Mutating a minibinder against a LexA repressor DNA-binding domain-containing protein

The starting design is a 75-residue minibinder that rests on its target through helix 1, helix 3 and the loop leading into helix 1. The target is a LexA repressor DNA-binding domain-containing protein, possibly just one domain of it. All structures and outcomes here come from computational predictions assessed at the interface, and none is measured.

Target sequence: MGKNNREKNPFTRLQGQYLAYIAMYTKLHRRPPAEADLQKFFGVTPPSVHDMILTLEKRGLISRTPGRARAIEVLVPQDQLPALD

Starting design: NNLAAAGYGAGTRWRPELVKKPYRPYFEEKRGAPLSEPEIQRITDRALEKAATVPPSEALDVLVEAAIEIFRADQ

The two are predicted to dock like this:
């Protein structure tokens, strides 16, 4: 079966915005954002943020440690991240 | 400010309003006091100007590094 890794790398516009913000926050603060930081930035509810984080993890776009705050790492190379727009 | 005219960020633009959001809480914490709108706007505009001079792959690093340098110089 000739399945490529391309399906793990494509991300939607909104997913890209999360990845870009997580990367920027992490570089600036020298630690990952908490989910509450994402709630404030995107103006969305806690369940919405959590669902997005699970989706990003399932797609291989981030790693995280369940139950630990600030345990998100972006796995997409920086040169493939979109600008915040 | 037109990032596309610089020839490095064509088709990719960092929106100042969105870039300001992570900057403000960080720099206010480092100062221990609020930043005025002109202060945060200056940091943001200057960092975006510098980011426009580098390839898109380097823009994020420059946005962070330049903003910190400008903040420190403004103190």
């Amino acid at each position: 079966m000739g399945k490529n890794n391309r399906e793990k790398n494509p991300f939607t516009r909104l997913q890209g915005q999360y990845l870009a913000y997580i990367a920027m926050y992490t570089k600036l603060h020298r630690r990952p954002p908490a989910e509450a930081d994402l709630q404030k930035f995107f103006g969305v509810t806690p369940p919405s943020v959590h669902d997005m984080i699970l989706t990003l993890e399932k797609r291989g776009l981030i790693s995280r440690t369940p139950g630990r705050a600030r345990a998100i790492e972006v796995l997409v190379p920086q040169d493939q991240l979109p600008a915040l727009d | 400010n037109n990032l596309a005219a610089a020839g490095y960020g064509a088709g990719t633009r960092w929106r100042p309003e969105l870039v300001k959001k992570p900057y403000r809480p960080y720099f206010e914490e480092k100062r221990g006091a609020p930043l005025s709108e002109p202060e945060i706007q200056r940091i943001t505009d200057r960092a975006l100007e510098k980011a426009a001079t580098v390839p898109p792959s380097e823009a994020l690093d420059v946005l962070v590094e330049a903003a910190i340098e400008i903040f420190r110089a403004d103190q």

The binder's loop residues W14 and R15 lie along the target's C-terminal tail, A83 to D85. Helix 1 covers a largely hydrophobic surface that includes target Y21, M24, L28 and F41, while helix 3 sits against target M24, K27 and Q78 and their neighbours. Each trial is built on and compared with the current lead, the best design so far, which is initially the starting design. Mutations always refer to the binder.

Trial 1 is W14Q/K21I. Binder W14 rests against target A83 and L84, and K21 in helix 1 lies on target F41. Against the target, W14Q/K21I is predicted to make for a far worse binder, and it is dropped. The variant cannot be placed reliably, so its contacts are unknown. Losing the broad indole ring may loosen the hold on the tail, but either mutation could be responsible.

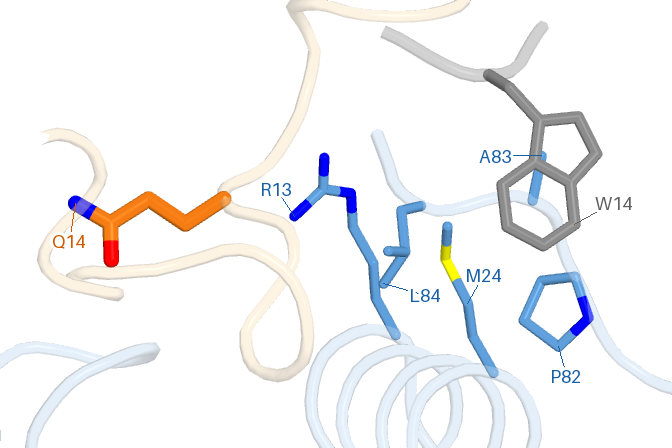
W14Q laid onto the earlier pose, with the old side chain gray, the new one orange, and target residues including M24, A83 and L84 blue. These views use one predicted model apiece and draw its polar contacts as dashes; a bond that most other predictions lack is treated as absent in the text.

Trial 2 is E58S/L60P, both in helix 3. Binder E58 only grazes target Q78, whereas L60 nestles among target A23, M24, K27 and Q78. On evaluation, this binder is predicted to bind far more weakly than the current lead. No dependable pose emerges. Proline is the natural suspect, since it removes the leucine side chain and tends to disrupt a helix, though the pair does not isolate it.

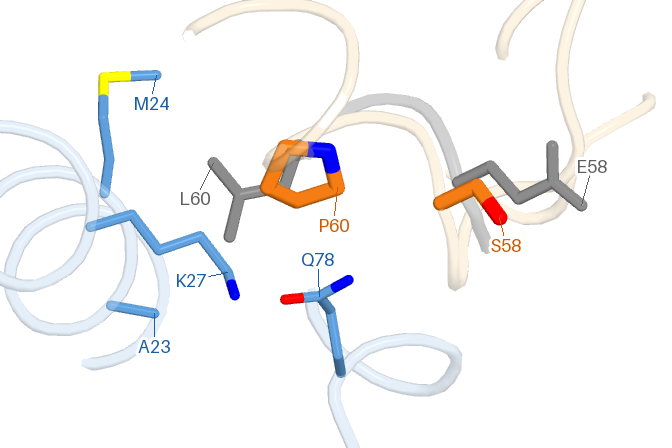
L60P and E58S with target A23, M24, K27 and Q78.

Trial 3 is W14T/I68Y. Binder W14 contacts target A83 and L84, and I68 in helix 3 just brushes target L28. Carrying W14T/I68Y, the binder is expected to be severely impaired in binding relative to the current lead. Its position on the target is uncertain. Threonine may be too small to replace tryptophan, tyrosine may crowd the interface, or both.

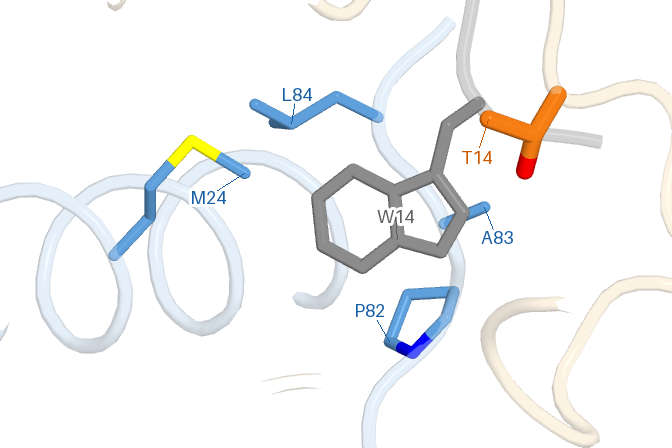
W14T with target M24, P82, A83 and L84.

Trial 4 is D61A. In helix 3, binder D61 forms a salt bridge with target K27 and a hydrogen bond to target Q78. The mutation makes for a worse predicted binder and is not kept. Alanine still touches target K27 but can make neither polar interaction, and binder L60 loses its contact with that lysine. Removing a negative charge beside a positive one is a plausible cause.

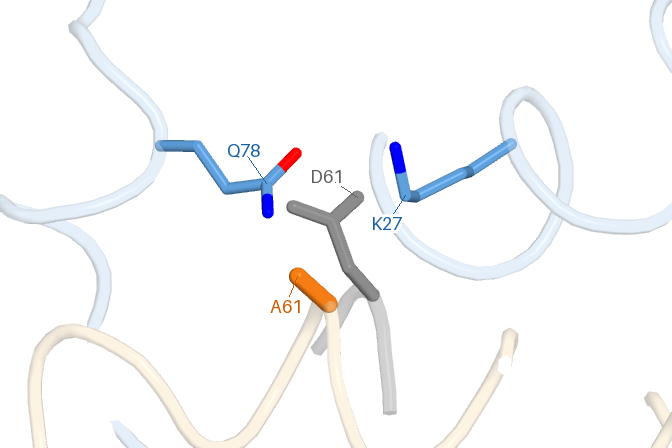
D61A with target K27 and Q78.

Trial 5 is Y26F. Binder Y26, in helix 1, leans on target L28 and H29. This binder is predicted to bind more strongly than the current lead, so Y26F is carried forward. Phenylalanine keeps both contacts. Elsewhere on the helix, binder K21 gains a hydrogen bond to the backbone of target F41, and binder P22 now reaches that residue too. Removing the hydroxyl may let this version of helix 1 settle differently, although the contacts at position 26 itself do not explain the gain.

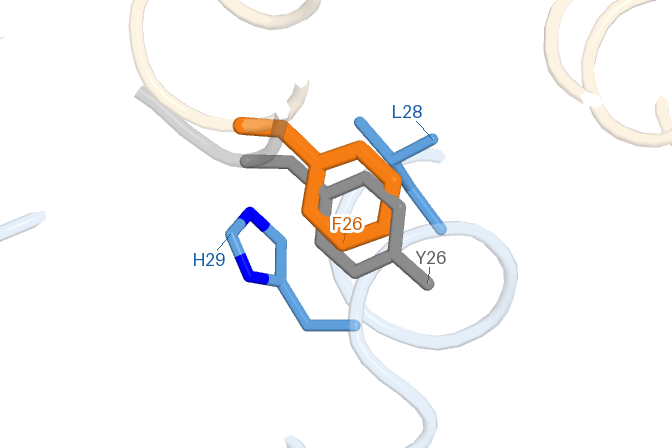
Y26F with target L28 and H29.

Trial 6 is W14Y, at the loop residue that spans target A83 and L84. With this mutation, the binder's predicted binding is greatly impaired relative to the current lead. Tyrosine holds on to target A83 but loses L84. An aromatic ring alone is apparently not enough, and the larger indole is probably needed to cover both. That also fits the earlier pairs containing glutamine or threonine here.

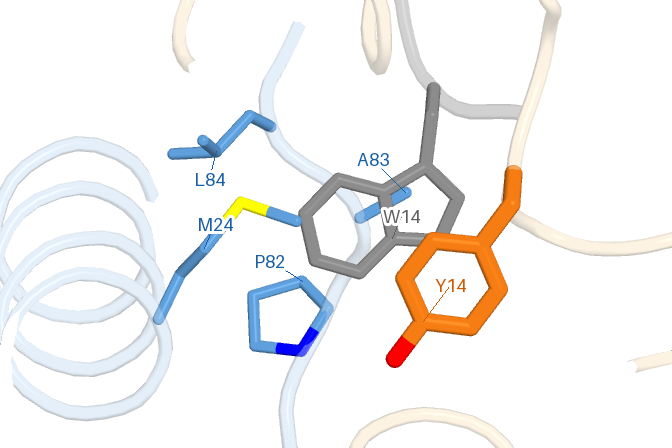
W14Y with target M24, P82, A83 and L84.

Trial 7 is L18R. Binder L18, in helix 1, sits between target F41 and the tail residues L84 and D85. Against the target, L18R is predicted to give a worse binder, so the lead keeps leucine. Arginine touches the same residues, leaving no obvious explanation in the contacts. There may be a cost to putting a charged group beside the hydrophobic F41 and L84 of the target.

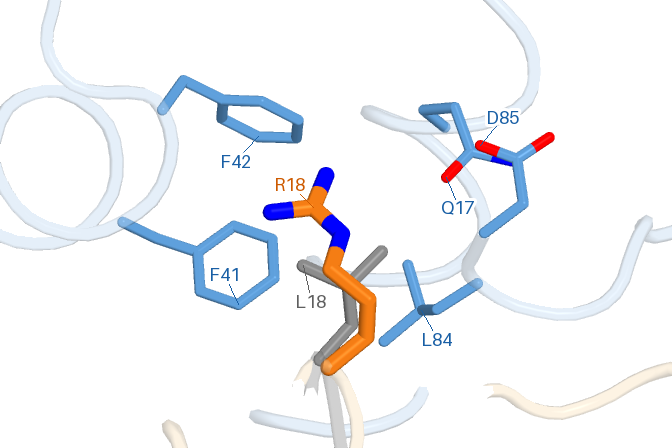
L18R with target Q17, F41, F42, L84 and D85.

Trial 8 is L60V. Binder L60 reaches from helix 3 to target A23, M24, K27 and Q78. Once evaluated, this variant is expected to bind much more weakly than the current lead. Valine retains target M24 and K27 but falls short of A23 and Q78. It is shorter than leucine and branches next to the backbone, which suits a helix less well, so the site seems to demand reach and shape as well as hydrophobicity.

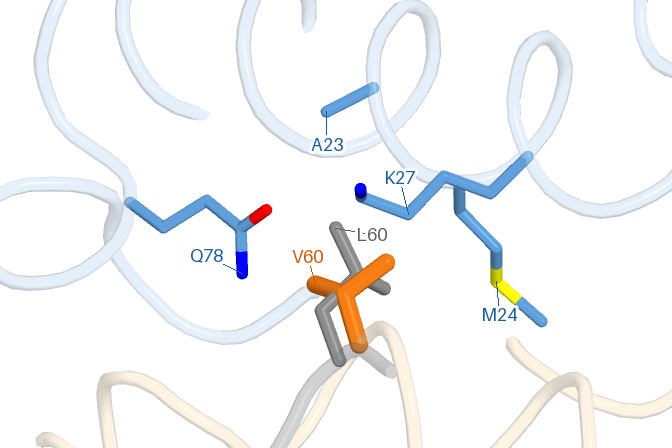
L60V with target A23, M24, K27 and Q78.

Trial 9 is A10E, at a binder loop position with no consistent target contact. Carrying A10E, the binder is essentially unchanged in predicted binding, and the current lead stays. Glutamate finds no lasting partner either, so the charge is presumably tolerated because it lies outside the interface.

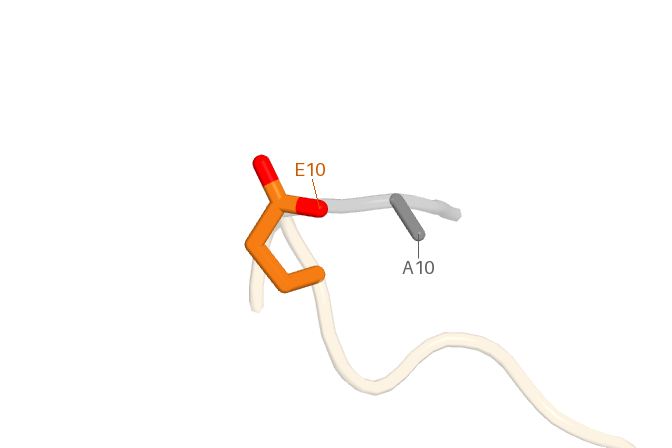
A10E with the old binder laid onto the new pose and no target residue close enough to draw.

Trial 10 is L18R/P22F, both in helix 1. Binder L18 touches target F41, L84 and D85, and P22 touches target Y21, M24 and F41. Together the mutations make for a better predicted binder, and the new lead carries L18R/P22F/Y26F.

Binder R18 keeps the leucine's partners, while F22 keeps the proline's and extends to target Y25, L28 and L84. In helix 3, binder L63 now meets target M24 and binder I68 settles on target L28, while binder Y23 in helix 1 leaves target M24. Since L18R alone hurt this same lead, the gain points to P22F, whose ring probably fills a hydrophobic hollow that proline only partly occupied. Whether arginine helps once that ring is present is unresolved.

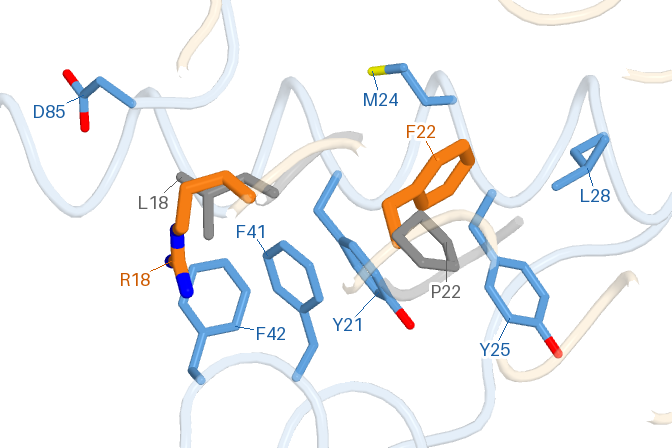
P22F and L18R with target residues including Y21, M24, Y25, L28, F41 and D85.

Trial 11 is F26Y, returning the hydroxyl to the ring that lies against target L28 and H29. This binder is predicted to bind about as strongly as the current lead, which keeps F26. Tyrosine makes the same contacts. The earlier advantage of phenylalanine therefore seems to depend on context, perhaps mattering less once binder F22 anchors the helix.

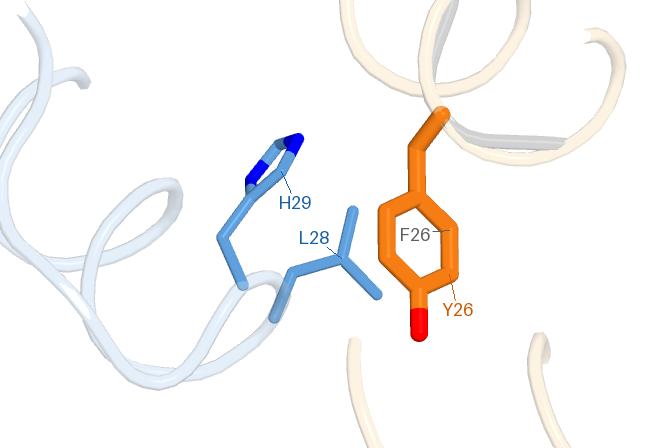
F26Y with target L28 and H29.

Trial 12 is Y23V. In the current lead, binder Y23 in helix 1 has no persistent contact with the target. Carrying Y23V, the binder is heavily impaired in modelled binding. Valine only skims target L28, while binder F22 loses target L84 and binder S57 loses target D79. Changes in both helices suggest that the tyrosine supports the binder's own shape, holding other residues where the target needs them.

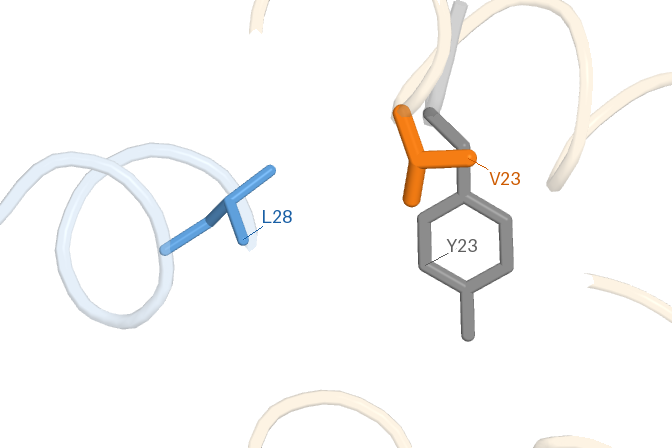
Y23V with target L28.

Trial 13 is R13Y/F22N. Binder R13, in the loop, lightly touches target A83, L84 and D85, and F22 sits among target Y21, M24, Y25, L28, F41 and L84. Against the target, the pair is predicted to make a far worse binder. The pose shifts, leaving binder N22 against target L84 and D85 and binder Y13 grazing target L81 and A83. Binder W14 and L63 lose target M24, which binder Y23 regains, and binder R18 loses target L84. A small polar amide is probably a poor match for the hydrophobic hollow, though R13Y may contribute.

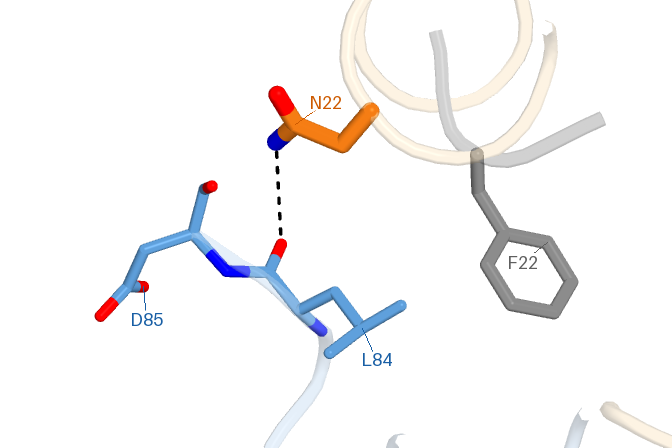
F22N with target L84 and D85, the old binder laid onto the new pose.

Trial 14 is F26Y/I68A. Binder F26 contacts target L28 and H29, and I68 meets the same leucine from helix 3. The computed binding is about as strong as that of the current lead, and neither mutation is adopted. Tyrosine keeps both contacts, while alanine no longer reaches the target consistently. As F26Y alone was also neutral, the isoleucine's contact appears dispensable.

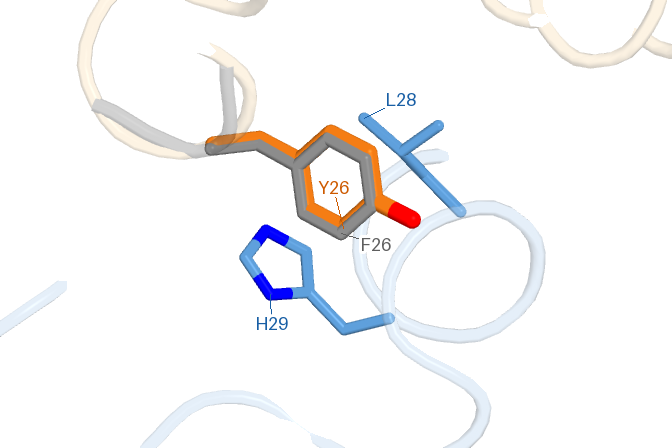
F26Y beside target L28 and H29.

Trial 15 is R15K/F26L. Binder R15 makes a backbone-to-backbone hydrogen bond with target L84, and it both rests on target D85 and hydrogen bonds to its backbone. Binder F26 lies on target L28 and H29. With both mutations, the binder is predicted to be severely impaired relative to the current lead. There is no trustworthy pose to inspect. Lysine keeps the charge without the guanidinium group, and leucine stays hydrophobic without the flat ring, so either loss could matter.

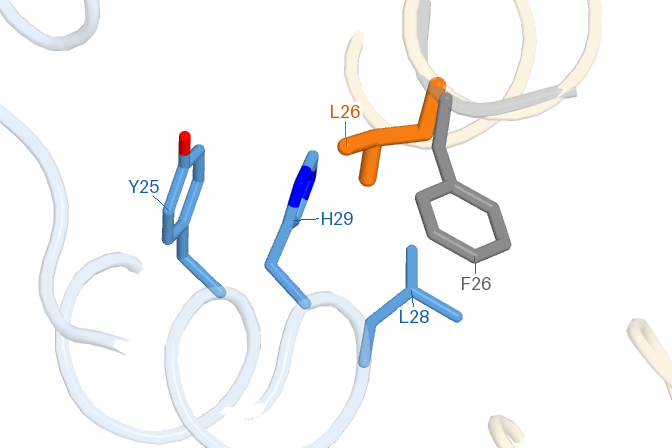
F26L laid onto the earlier pose, with target Y25, L28 and H29.

Trial 16 is K21L. Binder K21 lies along target F41 and hydrogen bonds to its backbone. K21L makes for a far worse binder in the prediction. Leucine still touches target F41, and binder Y23 picks up target M24, but the hydrogen bond is gone. Lysine probably suits this spot because it offers both a hydrocarbon stem for packing and a tip that can donate hydrogen bonds.

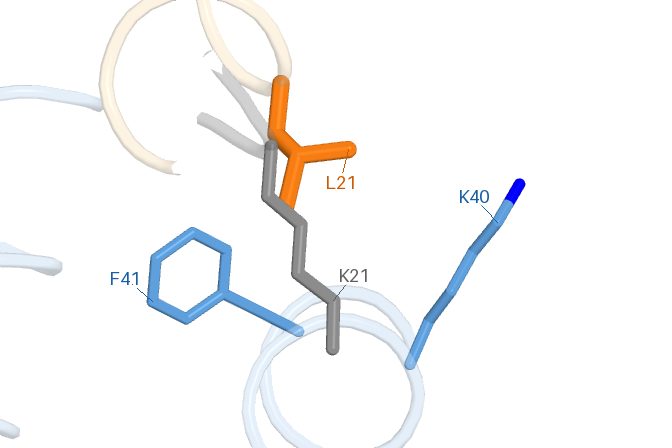
K21L with target K40 and F41.

Trial 17 is D61E, lengthening the acid that forms a salt bridge with target K27 and a hydrogen bond to target Q78. This binder is expected to bind about as strongly as the current lead, so aspartate stays. Glutamate rests against target K27 with neither polar interaction evident. Set beside the decline with alanine, albeit in an earlier lead, this suggests that a nearby negative charge matters more than exact bonding geometry.

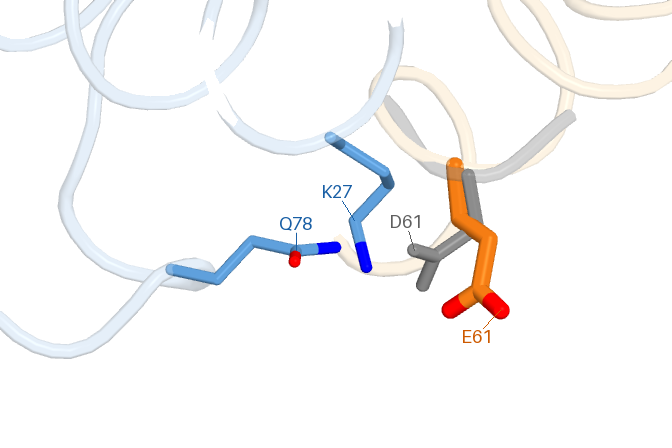
D61E with target K27 and Q78.

Trial 18 is R18M/V64E. Binder R18 contacts target F41, L84 and D85, and V64 in helix 3 contacts target K27 and L28. Carrying the pair, the binder is impaired in predicted binding relative to the current lead. Both new side chains keep those neighbours, and binder Y23 gains target L28. Along helix 3, however, S57 loses target D79, D61 loses its hydrogen bond to target Q78, and L63 loses target M24. A carboxylate beside target L28 may unsettle that helix, but the effect of R18M cannot be separated out.

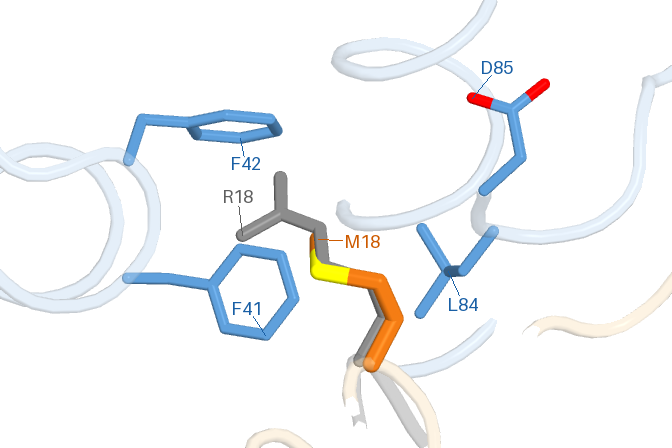
R18M with target F41, F42, L84 and D85.

Trial 19 is F22P/D61Y. Binder F22 occupies the hollow around target Y21, M24, Y25, L28, F41 and L84, and D61 pairs with target K27 and Q78. Against the target, this is predicted to make for a far worse binder, and the current lead stands. Proline reaches only target Y21, M24 and F41, and tyrosine makes just glancing contact with target K27 and Q78. Binder Y23 returns to target M24 as binder L63 leaves it. Reduced packing and the missing charge could both contribute.

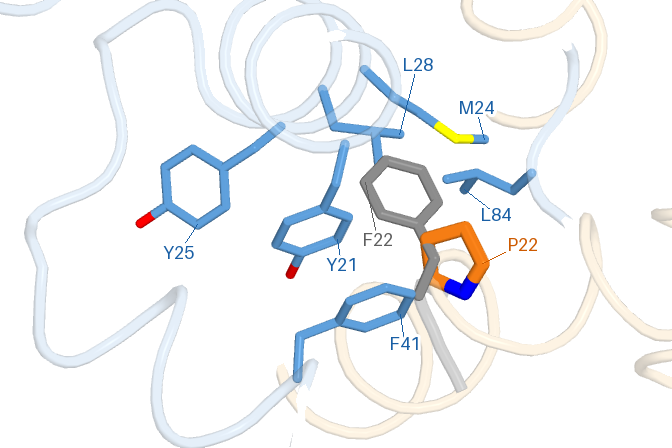
F22P with target Y21, M24, Y25, L28, F41 and L84.

The best design overall is the one from trial 10, carrying L18R/P22F/Y26F. It is predicted to bind far better than the starting design, and its interface is modelled with confidence.

Final design: NNLAAAGYGAGTRWRPERVKKFYRPFFEEKRGAPLSEPEIQRITDRALEKAATVPPSEALDVLVEAAIEIFRADQ

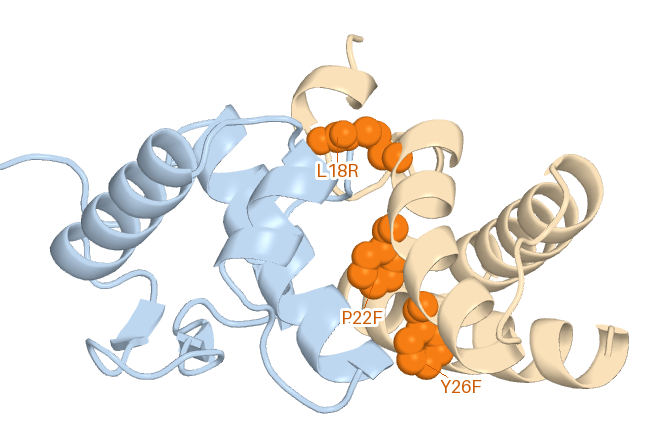
The whole final complex, with the target pale blue, the binder pale orange and the side chains that differ from the start as orange spheres.

For this target, the predictions favor a binder that fills the hydrophobic patch around target Y21, M24, Y25, L28 and F41, here with phenylalanine at binder position 22. Around that, they favor tryptophan at 14 against the target's tail, lysine at 21 to hydrogen bond with the backbone of target F41, leucine at 60 against target M24, K27 and Q78, and an acidic residue at 61 near target K27. With binder F22 in place, either phenylalanine or tyrosine serves at 26. Binder Y23 is worth keeping despite its lack of steady contact, as are R15 and V64, though those two were only changed in pairs. Binder position 10 accepts glutamate and 68 accepts alanine, while arginine at 18 has no demonstrated benefit of its own.

The predictions disfavor smaller side chains at binder positions 14, 23 and 60, a purely hydrophobic one at 21, and loss of the charge at 61. With less certainty, because the evidence comes from paired mutations, they also argue against a small or polar residue at 22, proline within helix 3, and a charge at 64 beside target L28.